The target was type-1 glutamine synthetase 1 (glnA1) from Dictyostelium discoideum.

Target sequence: PRNSLQRAIDRLKNKFGISLKGSFEEEFYLIKKGDNNNSSVASLLNSIEKLDHGTFANYHSLDCYGDILEKITNALEEQGLPIEQLLSESGSGQFEITIDYTDIMEACDRHIIVRQTINSIASYNGYIATFIPKPFDGLVGSGCHAHLSLWDTNDSNLTPDANGECGLSLVNQFFIGGLLKHSKSLTALFNTTPNSYKRLKPFYWSGCNVSWGLDNKESFIRIPSSPFSATDGCSNFEIKTIDHTSNPYLAMAGIIHAGFDGIENSIAPPPPTSLFDQSVLNNQLIPSNFEDAIQSLKENHYLCENIGNDISNAFIHVKLAENKILKELSDDDQILKLLELF

Starting nanobody, numbered sequentially along the chain: QLQLVESGGGLVQAGGSLRLSCTASGFTYTMGWFRQGPGKEREFVASISWSGKSTYYADSVKGRFTISRDNAKNTLYLQMNSLKSEDTAVYYCAASIVYTGSHLWSEGKYDYWGKGTRVTVSS

Backbone model:
């Protein structure tokens, strides 16, 4: 898979002189281990609710989160991983860490280290860190959003254009056009478990609409604005659907080949949408389950050939088998099984 | 509710120095300084991570201002050197009770704000 990404990077650079930079938004829950084993989904949820409700309202509860979060960030910084941002959802026990953006191969390597570090530090300090896409029905899901930008051989950012649609250059719009064209197939690479699709629902801000737009949290591609967007354009774009079940190297290889198709064939994206656009109710959606997503990938000979037919066939075979096993479990048993993996 | 109290403002001659302090009534994760000059919108000055390792400065103050914090005292500092008349403003301390990272130039990232301390730089 890492070699497949390197081939995609080389292909984009050799044909167009373009390189991809990015970073991942690592969303996860921290669940404090109780004196009793946290052996059921109900006990895990109760542990979060007790921490948020009974202790979060006082100074001692904030000290507990601050301590573990600082240990995580210190460990990441000691490994040479500069933290761009760490955020928390109020009252949820959910956090998000973003490392400074870099070339996309290193960003993927960093993603692996960030997850390992968070898990290790949490475990050593009496917590369970989980990256499961939808661990709790009543709480928000956890994504692994990718922020990406296109750069030329002089290390200049090609993504912004203040005069372009949504503040983006034409080449970046074509890249997005390719991403949207292939979005259903890419979903198989991004969201590889039955649990993933509990997160990917309209109006959950998961990005399941096959669309793009400025600050549109319901779109597959979100264009983040900043105070400088009107004068400088928008510096990056965000793919919202990716979760931690994905292999980052395969996901990113798929992204690059899809964007390459867009640029090579001048595929304009559809007009951008907003959250208030009536067409959101009628937007085309990404697949609502893995079987449909993987079928789209199987039929996508362009992506499968460019990723590598042997790699794509192995991925499809393994993930279909894994999904079959997981679907035989109750919802709670799926969570407990996934807790061992994510 | 968490309270932030700024101190250290005052009148100072151009080229001079001033140190602002902000004491929090409780635990804070990320802290920063903003300012609002006469007739202007409030603007970012500097921010600092919980560990103190990551600091960010507005271009207009970089090299002249230094942000620091003392977590044992729940106190944030802004050392202002080589002051200019355009630094005249009310300076606000801002904080989040959750860790929010190192790119905190947006007011929306901060949940708690002090009432501000006035700095006047005379020529």
């Amino acid at each position: 898979p890492r070699n497949s990404l390197q081939r995609a990077i080389d292909r984009l650079k050799n044909k167009f002189g373009i390189s991809l930079k990015g970073s991942f938004e690592e969303e996860f829950y921290l669940i404090k281990k109780g004196d009793n084993n946290n052996s059921s989904v109900a006990s895990l949820l109760n542990s979060i609710e007790k921490l948020d409700h009974g202790t979060f309202a006082n100074y001692h509860s904030l000290d507990c989160y601050g301590d573990i979060l600082e240990k995580i960030t210190n460990a990441l910084e000691e490994q040479g991983l500069p933290i761009e941002q760490l955020l928390s959802e109020s009252g949820s026990g959910q956090f998000e860490i973003t490392i400074d953006y870099t070339d996309i191969m290193e960003a993927c390597d960093r993603h692996i280290i960030v997850r390992q570090t968070i898990n290790s530090i949490a475990s050593y300090n009496g917590y369970i860190a989980t990256f499961i896409p939808k661990p709790f029905d009543g709480l928000v899901g956890s994504g692994c959003h990718a922020h990406l930008s296109l750069w030329d051989t002089n290390d200049s950012n090609l993504t912004p254009d203040a005069n372009g649609e949504c503040g983006l250059s034409l080449v970046n719009q074509f890249f997005i056009g390719g991403l949207l064209k292939h979005s259903k197939s890419l979903t198989a690479l991004f969201n590889t478990t039955p649990n993933s699709y509990k997160r990917l629902k309209p109006f959950y801000w998961s990005g399941c609409n096959v669309s793009w737009g400025l600050d549109n949290k319901e779109s597959f591609i979100r264009i983040p604005s900043s105070p400088f967007s009107a004068t400088d354009g928008c510096s990056n774009f965000e793919i919202k659907t990716i979760d931690h079940t994905s292999n980052p190297y395969l996901a990113m290889a798929g992204i690059i080949h899809a964007g390459f198709d867009g640029i090579e064939n001048s595929i304009a994206p559809p007009p951008p949408t907003s959250l208030f656009d009536q067409s959101v109710l009628n937007n085309q959606l990404i697949p609502s389950n893995f079987e449909d997503a993987i079928q789209s990938l199987k039929e996508n000979h362009y992506l499968c050939e460019n990723i590598g037919n042997d790699i794509s066939n192995a991925f499809i075979h393994v993930k279909l088998a894994e999904n079959k096993i997981l679907k035989e479990l109750s919802d709670d048993d799926q969570i407990l099984k996934l807790l061992e993996l994510f | 509710q968490l309270q932030l109290v700024e101190s250290g403002g005052g009148l100072v001659q151009a080229g001079g120095s001033l140190r602002l302090s902000c004491t929090a009534s409780g635990f804070t994760y990320t802290m920063g300084w903003f300012r609002q000059g006469p007739g202007k919108e409030r603007e970012f000055v500097a921010s600092i991570s919980w560990s103190g390792k990551s600091t960010y400065y507005a271009d207009s103050v970089k090299g002249r201002f230094t942000i620091s914090r003392d977590n044992a005292k729940n106190t944030l500092y802004l050392q202002m050197n080589s002051l200019k008349s355009e630094d005249t403003a009310v300076y606000y301390c801002a904080a989040s009770i959750v860790y929010t990272g190192s790119h905190l130039w947006s007011e929306g990232k901060y949940d708690y704000w002090g009432k501000g301390t006035r700095v006047t730089v005379s020529s």

All structures and outcomes described here were computed, and none was measured in an experiment.

## Variant 1: W50R, K53G

Once W50R and K53G were made in the binder's CDR2, the predicted interaction remained as poor as that of the starting design, the first baseline. The edits removed an aromatic ring and relocated a positive charge, but neither sequence could be placed reliably on the target. The pair was dropped.

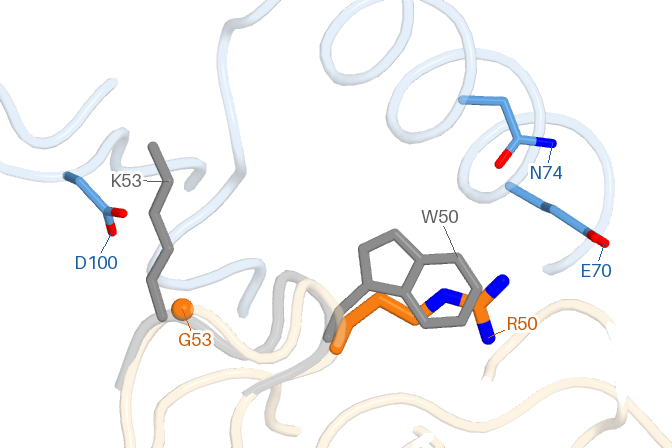
W50R and K53G with target E70, N74 and D100, the old binder overlaid on the new pose (old side chains gray, new ones orange, target residues blue). Dashes in these pictures mark polar contacts in a single prediction; the text goes by what most predictions agree on, which may be fewer bonds.

## Variant 2: Y29W, T100R, G108D

Y29W in CDR1, with T100R and G108D in CDR3, had a neutral influence on predicted binding. A larger ring and two new charges left the binding mode unresolved, and the baseline stood.

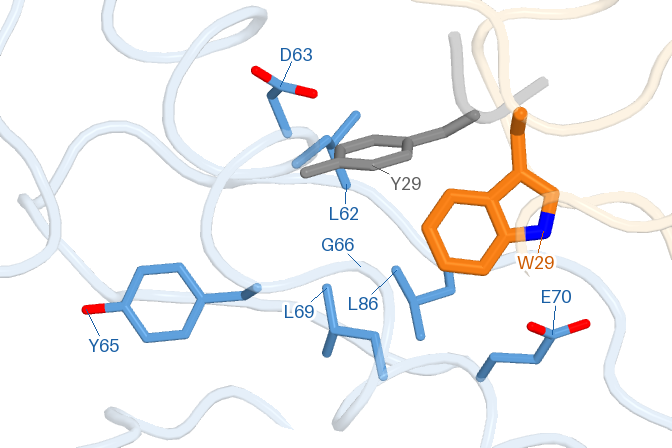
Y29W with target residues including L62, G66, L69 and E70.

## Variant 3: K53H, V98Y

Following K53H in CDR2 and V98Y in CDR3, computed affinity stayed at the baseline's low level. Both edits introduced rings capable of packing and hydrogen bonding, yet no dependable interface emerged, and neither was kept.

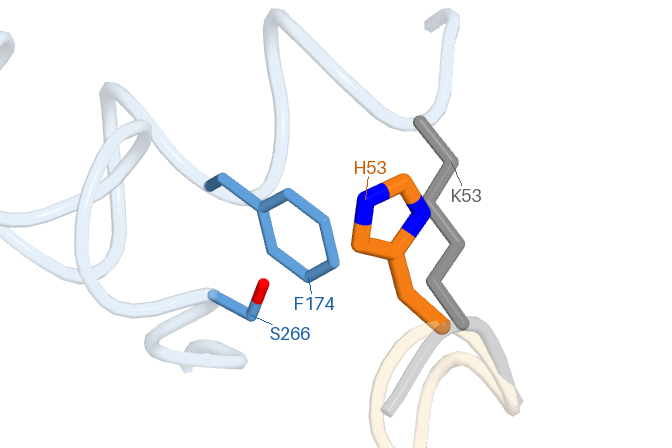
K53H with target F174 and S266, the old binder overlaid on the new pose.

## Variant 4: V98T, T100R, G108D

This variant modeled V98T, T100R and G108D, which appeared to leave binding as poor as before. Making CDR3 more polar did not settle where the nanobody sat, so the baseline was unchanged.

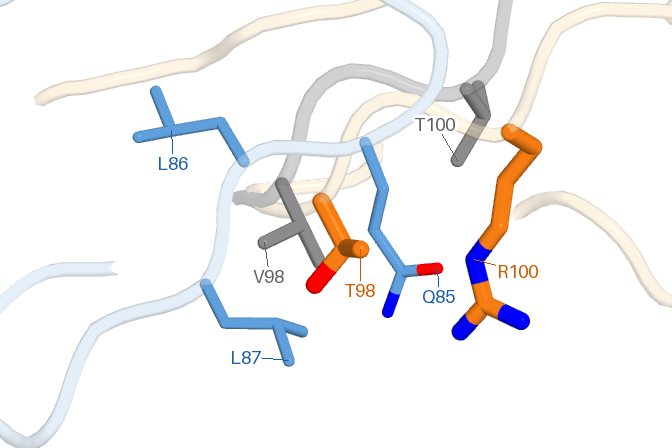
V98T and T100R with target Q85, L86 and L87, the old binder overlaid on the new pose.

## Variant 5: T30M

With T30M in CDR1, the predicted interaction was just as weak as the baseline's. Methionine offered a longer, more hydrophobic side chain, but the placement was too uncertain to assign it any contacts. The edit was set aside.

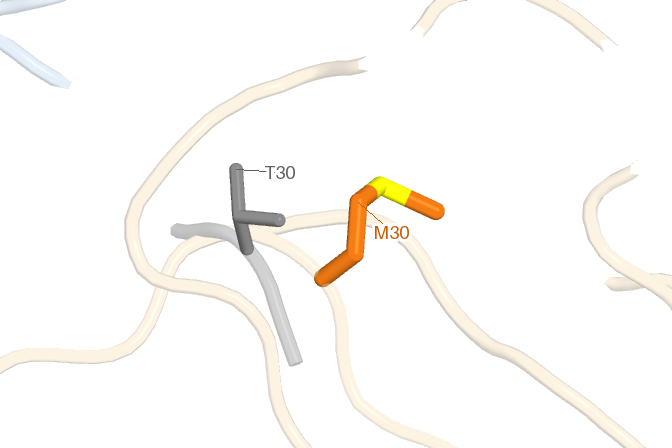
T30M, with no target residue near enough to draw.

## Variant 6: W50R, K53G, T100Y, K109A

W50R and K53G in CDR2, joined by T100Y and K109A in CDR3, made no clear difference to the poor predicted binding. The binder lost two lysines and gained an arginine, still without a trustworthy position on the target. All four edits were nevertheless carried forward as the new baseline.

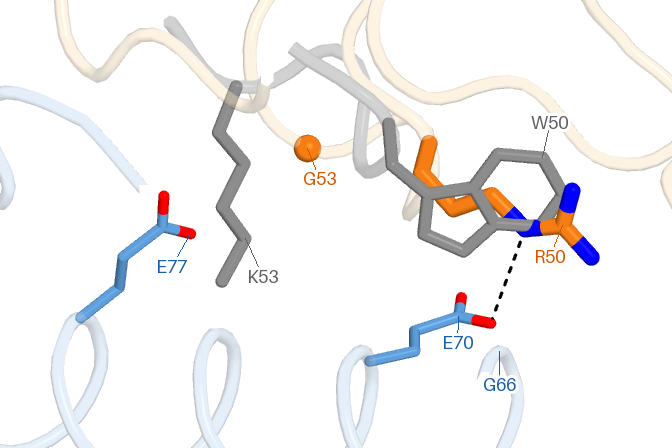
W50R and K53G with target G66, E70 and E77.

## Variant 7: T28R, V98F, Y100T

Expected affinity remained low after T28R in CDR1 and V98F and the reversion Y100T in CDR3. Adding a charge and shifting an aromatic ring two places along CDR3 produced no reliable contacts to interpret. The baseline stayed at variant 6.

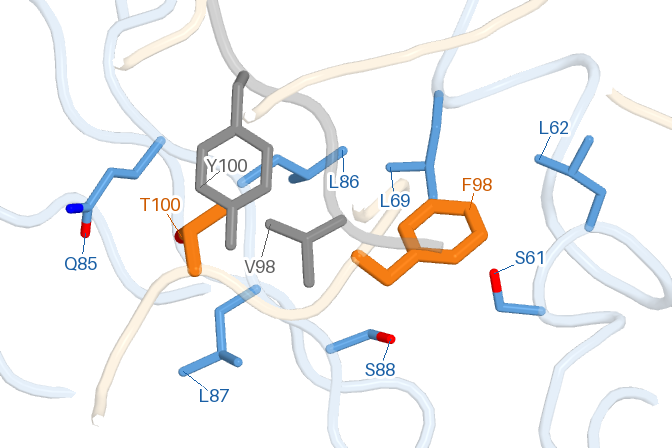
V98F and Y100T with target residues including L62, L69, Q85 and L87.

## Variant 8: Y29W, S54Y, A109D

Here Y29W, S54Y and A109D were modeled, one in each CDR, and together they appeared to enhance binding greatly. The nanobody took up a well-defined position for the first time, and this variant became the baseline.

Binder W29 rested against L62, L69 and E70 in a helical part of the target. A broad indole ring suits such a surface, since it can cover leucines and the aliphatic stem of a glutamate. Binder Y54 and D109 made no persistent contact, so W29 was the likeliest contributor, although its effect was not isolated. Y29W had not rescued variant 2, which suggests that any benefit depended on the residues accompanying it.

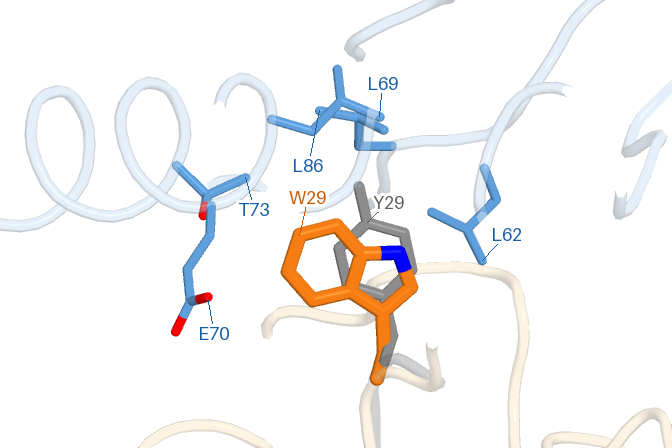
Y29W with target L62, L69, E70, T73 and L86.

## Variant 9: F27W, Y99Q

Once F27W in CDR1 and Y99Q in CDR3 were made, the predicted strength of the interaction was roughly preserved, though the binder sat differently. In the baseline, binder F27 lay against target L62 and G66, and its backbone hydrogen-bonded to target Y59 and D63. The bulkier W27 instead met target L69, E70, T73 and L86.

Binder Y99 had packed against target T73, I83 and L86, hydrogen-bonded to target E77, and paired backbone to backbone with target L86. Q99 lost the packing and the E77 bond, but kept the backbone pairing and extended it to target S88. The new contacts may have offset the lost ones. Neither edit was retained.

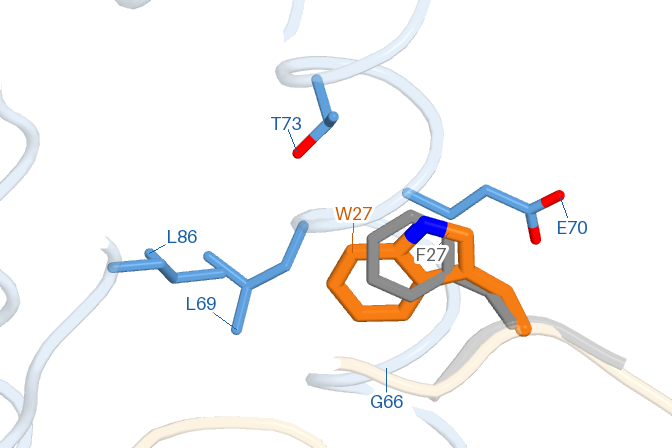
F27W with target G66, L69, E70, T73 and L86, the old binder overlaid on the new pose.

## Variant 10: F27Y, Y54S, S102R

F27Y, Y54S and S102R, spread across the three CDRs, had little net influence on predicted binding. Binder Y27 kept the contacts of phenylalanine, while its hydroxyl added hydrogen bonds to target E70 and the backbone of target G66. The backbone of binder G26 also gained a bond to target Y59. Binder positions 54 and 102 had no stable contact before or after.

Extra hydrogen bonds often yield little, because polar groups must give up water to form them, and that may have applied here. The baseline was unchanged.

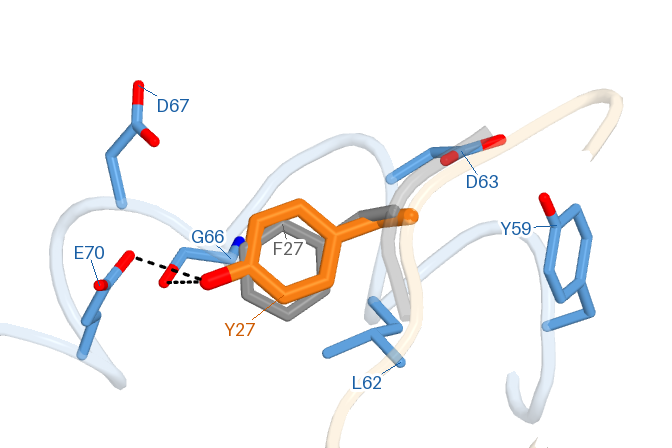
F27Y with target Y59, L62, D63, G66, D67 and E70.

## Variant 11: S102R, W105T

Following S102R and W105T in CDR3, predicted affinity increased over the baseline, and both edits were carried forward. Neither position engaged the target consistently before or after, so the contacts did not explain the gain. An indirect effect on loop shape or overall charge was possible. S102R had also been part of the neutral variant 10, and neither edit was tested alone.

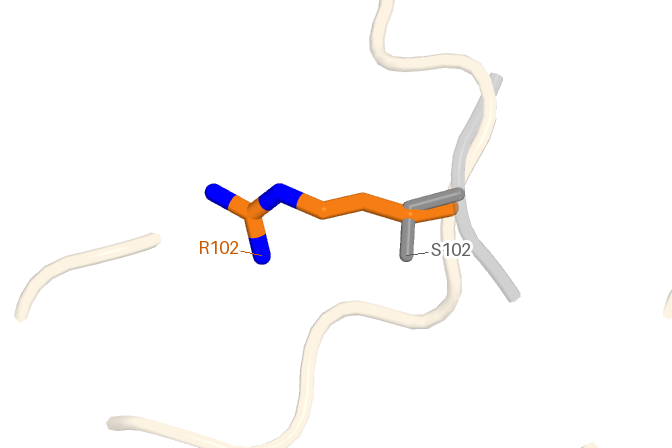
S102R, with no target residue close enough to show.

## Variant 12: Y54R, T105Y

Modeling Y54R in CDR2 with T105Y in CDR3 appeared to leave binding essentially unaffected. Where binder Y54 had lacked a steady partner, R54 formed a salt bridge with target E77. Binder I97 gained packing against target N58, while binder position 105 remained unengaged. Salt bridges exposed to water are often worth little, which could account for the result. Variant 11 remained the baseline.

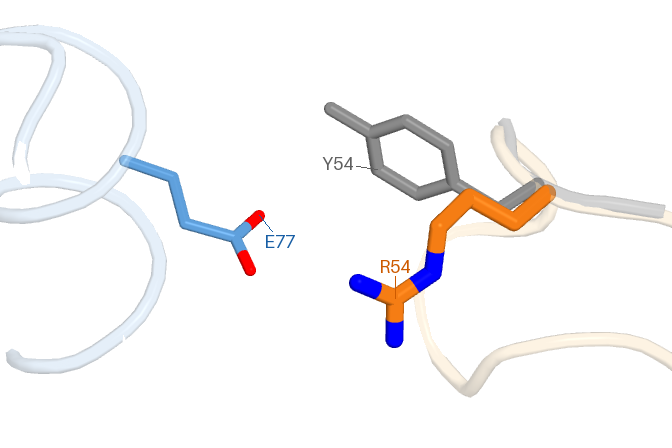
Y54R with target E77.

## Variant 13: Y54S

When Y54S was made alone, the predicted interaction held at about the baseline's level. Neither tyrosine nor serine at this CDR2 position made lasting contact with the target. The ring thus seemed dispensable, which argues against S54Y having driven the gain in variant 8. The reversion was not adopted.

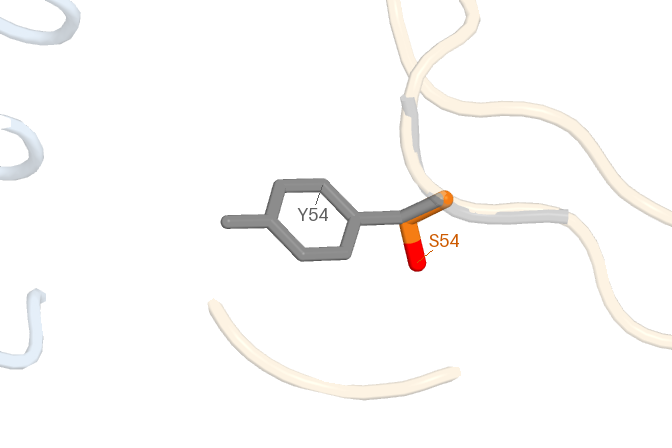
Y54S, with no target residue near enough to appear.

## Variant 14: F27G, Y99R

F27G in CDR1 and Y99R in CDR3 together strongly disfavored predicted binding. Binder F27 had covered target L62 and G66, and binder Y99 had reached from target T73 and E77 to I83 and L86. After the edits, the nanobody could no longer be placed with confidence.

Glycine has no side chain to pack and loosens a loop, while arginine would bring a charge to a partly hydrophobic patch. Either edit or both could have caused the loss, and both were discarded.

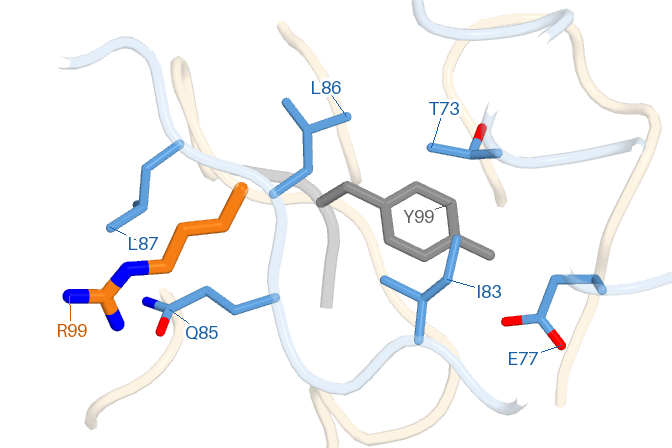
Y99R with target T73, E77, I83, Q85, L86 and L87.

## The resulting design

The best design was variant 11, predicted to bind far better than the start. It carried the net edits Y29W, W50R, K53G, S54Y, T100Y, S102R, W105T and K109D.

Final sequence: QLQLVESGGGLVQAGGSLRLSCTASGFTWTMGWFRQGPGKEREFVASISRSGGYTYYADSVKGRFTISRDNAKNTLYLQMNSLKSEDTAVYYCAASIVYYGRHLTSEGDYDYWGKGTRVTVSS

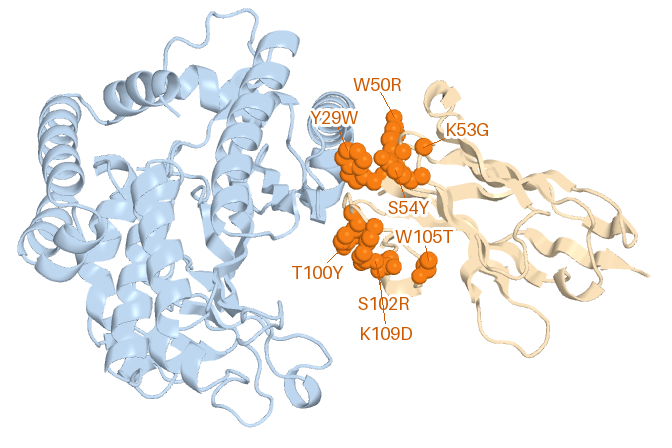
The whole final complex, with the target pale blue, the binder pale orange and side chains that differ from the start as orange spheres.

On the target's helical surface, the predictions favored aromatic and hydrophobic side chains. Binder W29 covered target L62, L69 and E70, binder L2 and I97 met target Y59, and I97 also reached target L62. Binder position 27 accommodated phenylalanine, tyrosine or, in a different pose, tryptophan. A long cationic side chain suited binder position 50, where arginine packed against target E70 and formed a salt bridge with it, although it had brought no evident gain when introduced.

Along the target's neighboring strand, the predictions favored backbone pairing by CDR3, with binder Y99 bonded to target L86 and binder G101 to target I83 and E84. Binder V98 and Y100 added packing against target L87 and Q85, respectively. Tyrosine at binder position 99 linked helix and strand, though glutamine was tolerated alongside F27W.

Binder position 54 was permissive, and variants that added polar contacts to the established interface gained no clear advantage. Overall, the predictions favored keeping the CDR1 aromatics, the CDR3 backbone pairing and the binder's R102 and T105 as a pair, and avoiding the combination of glycine at binder position 27 with arginine at 99.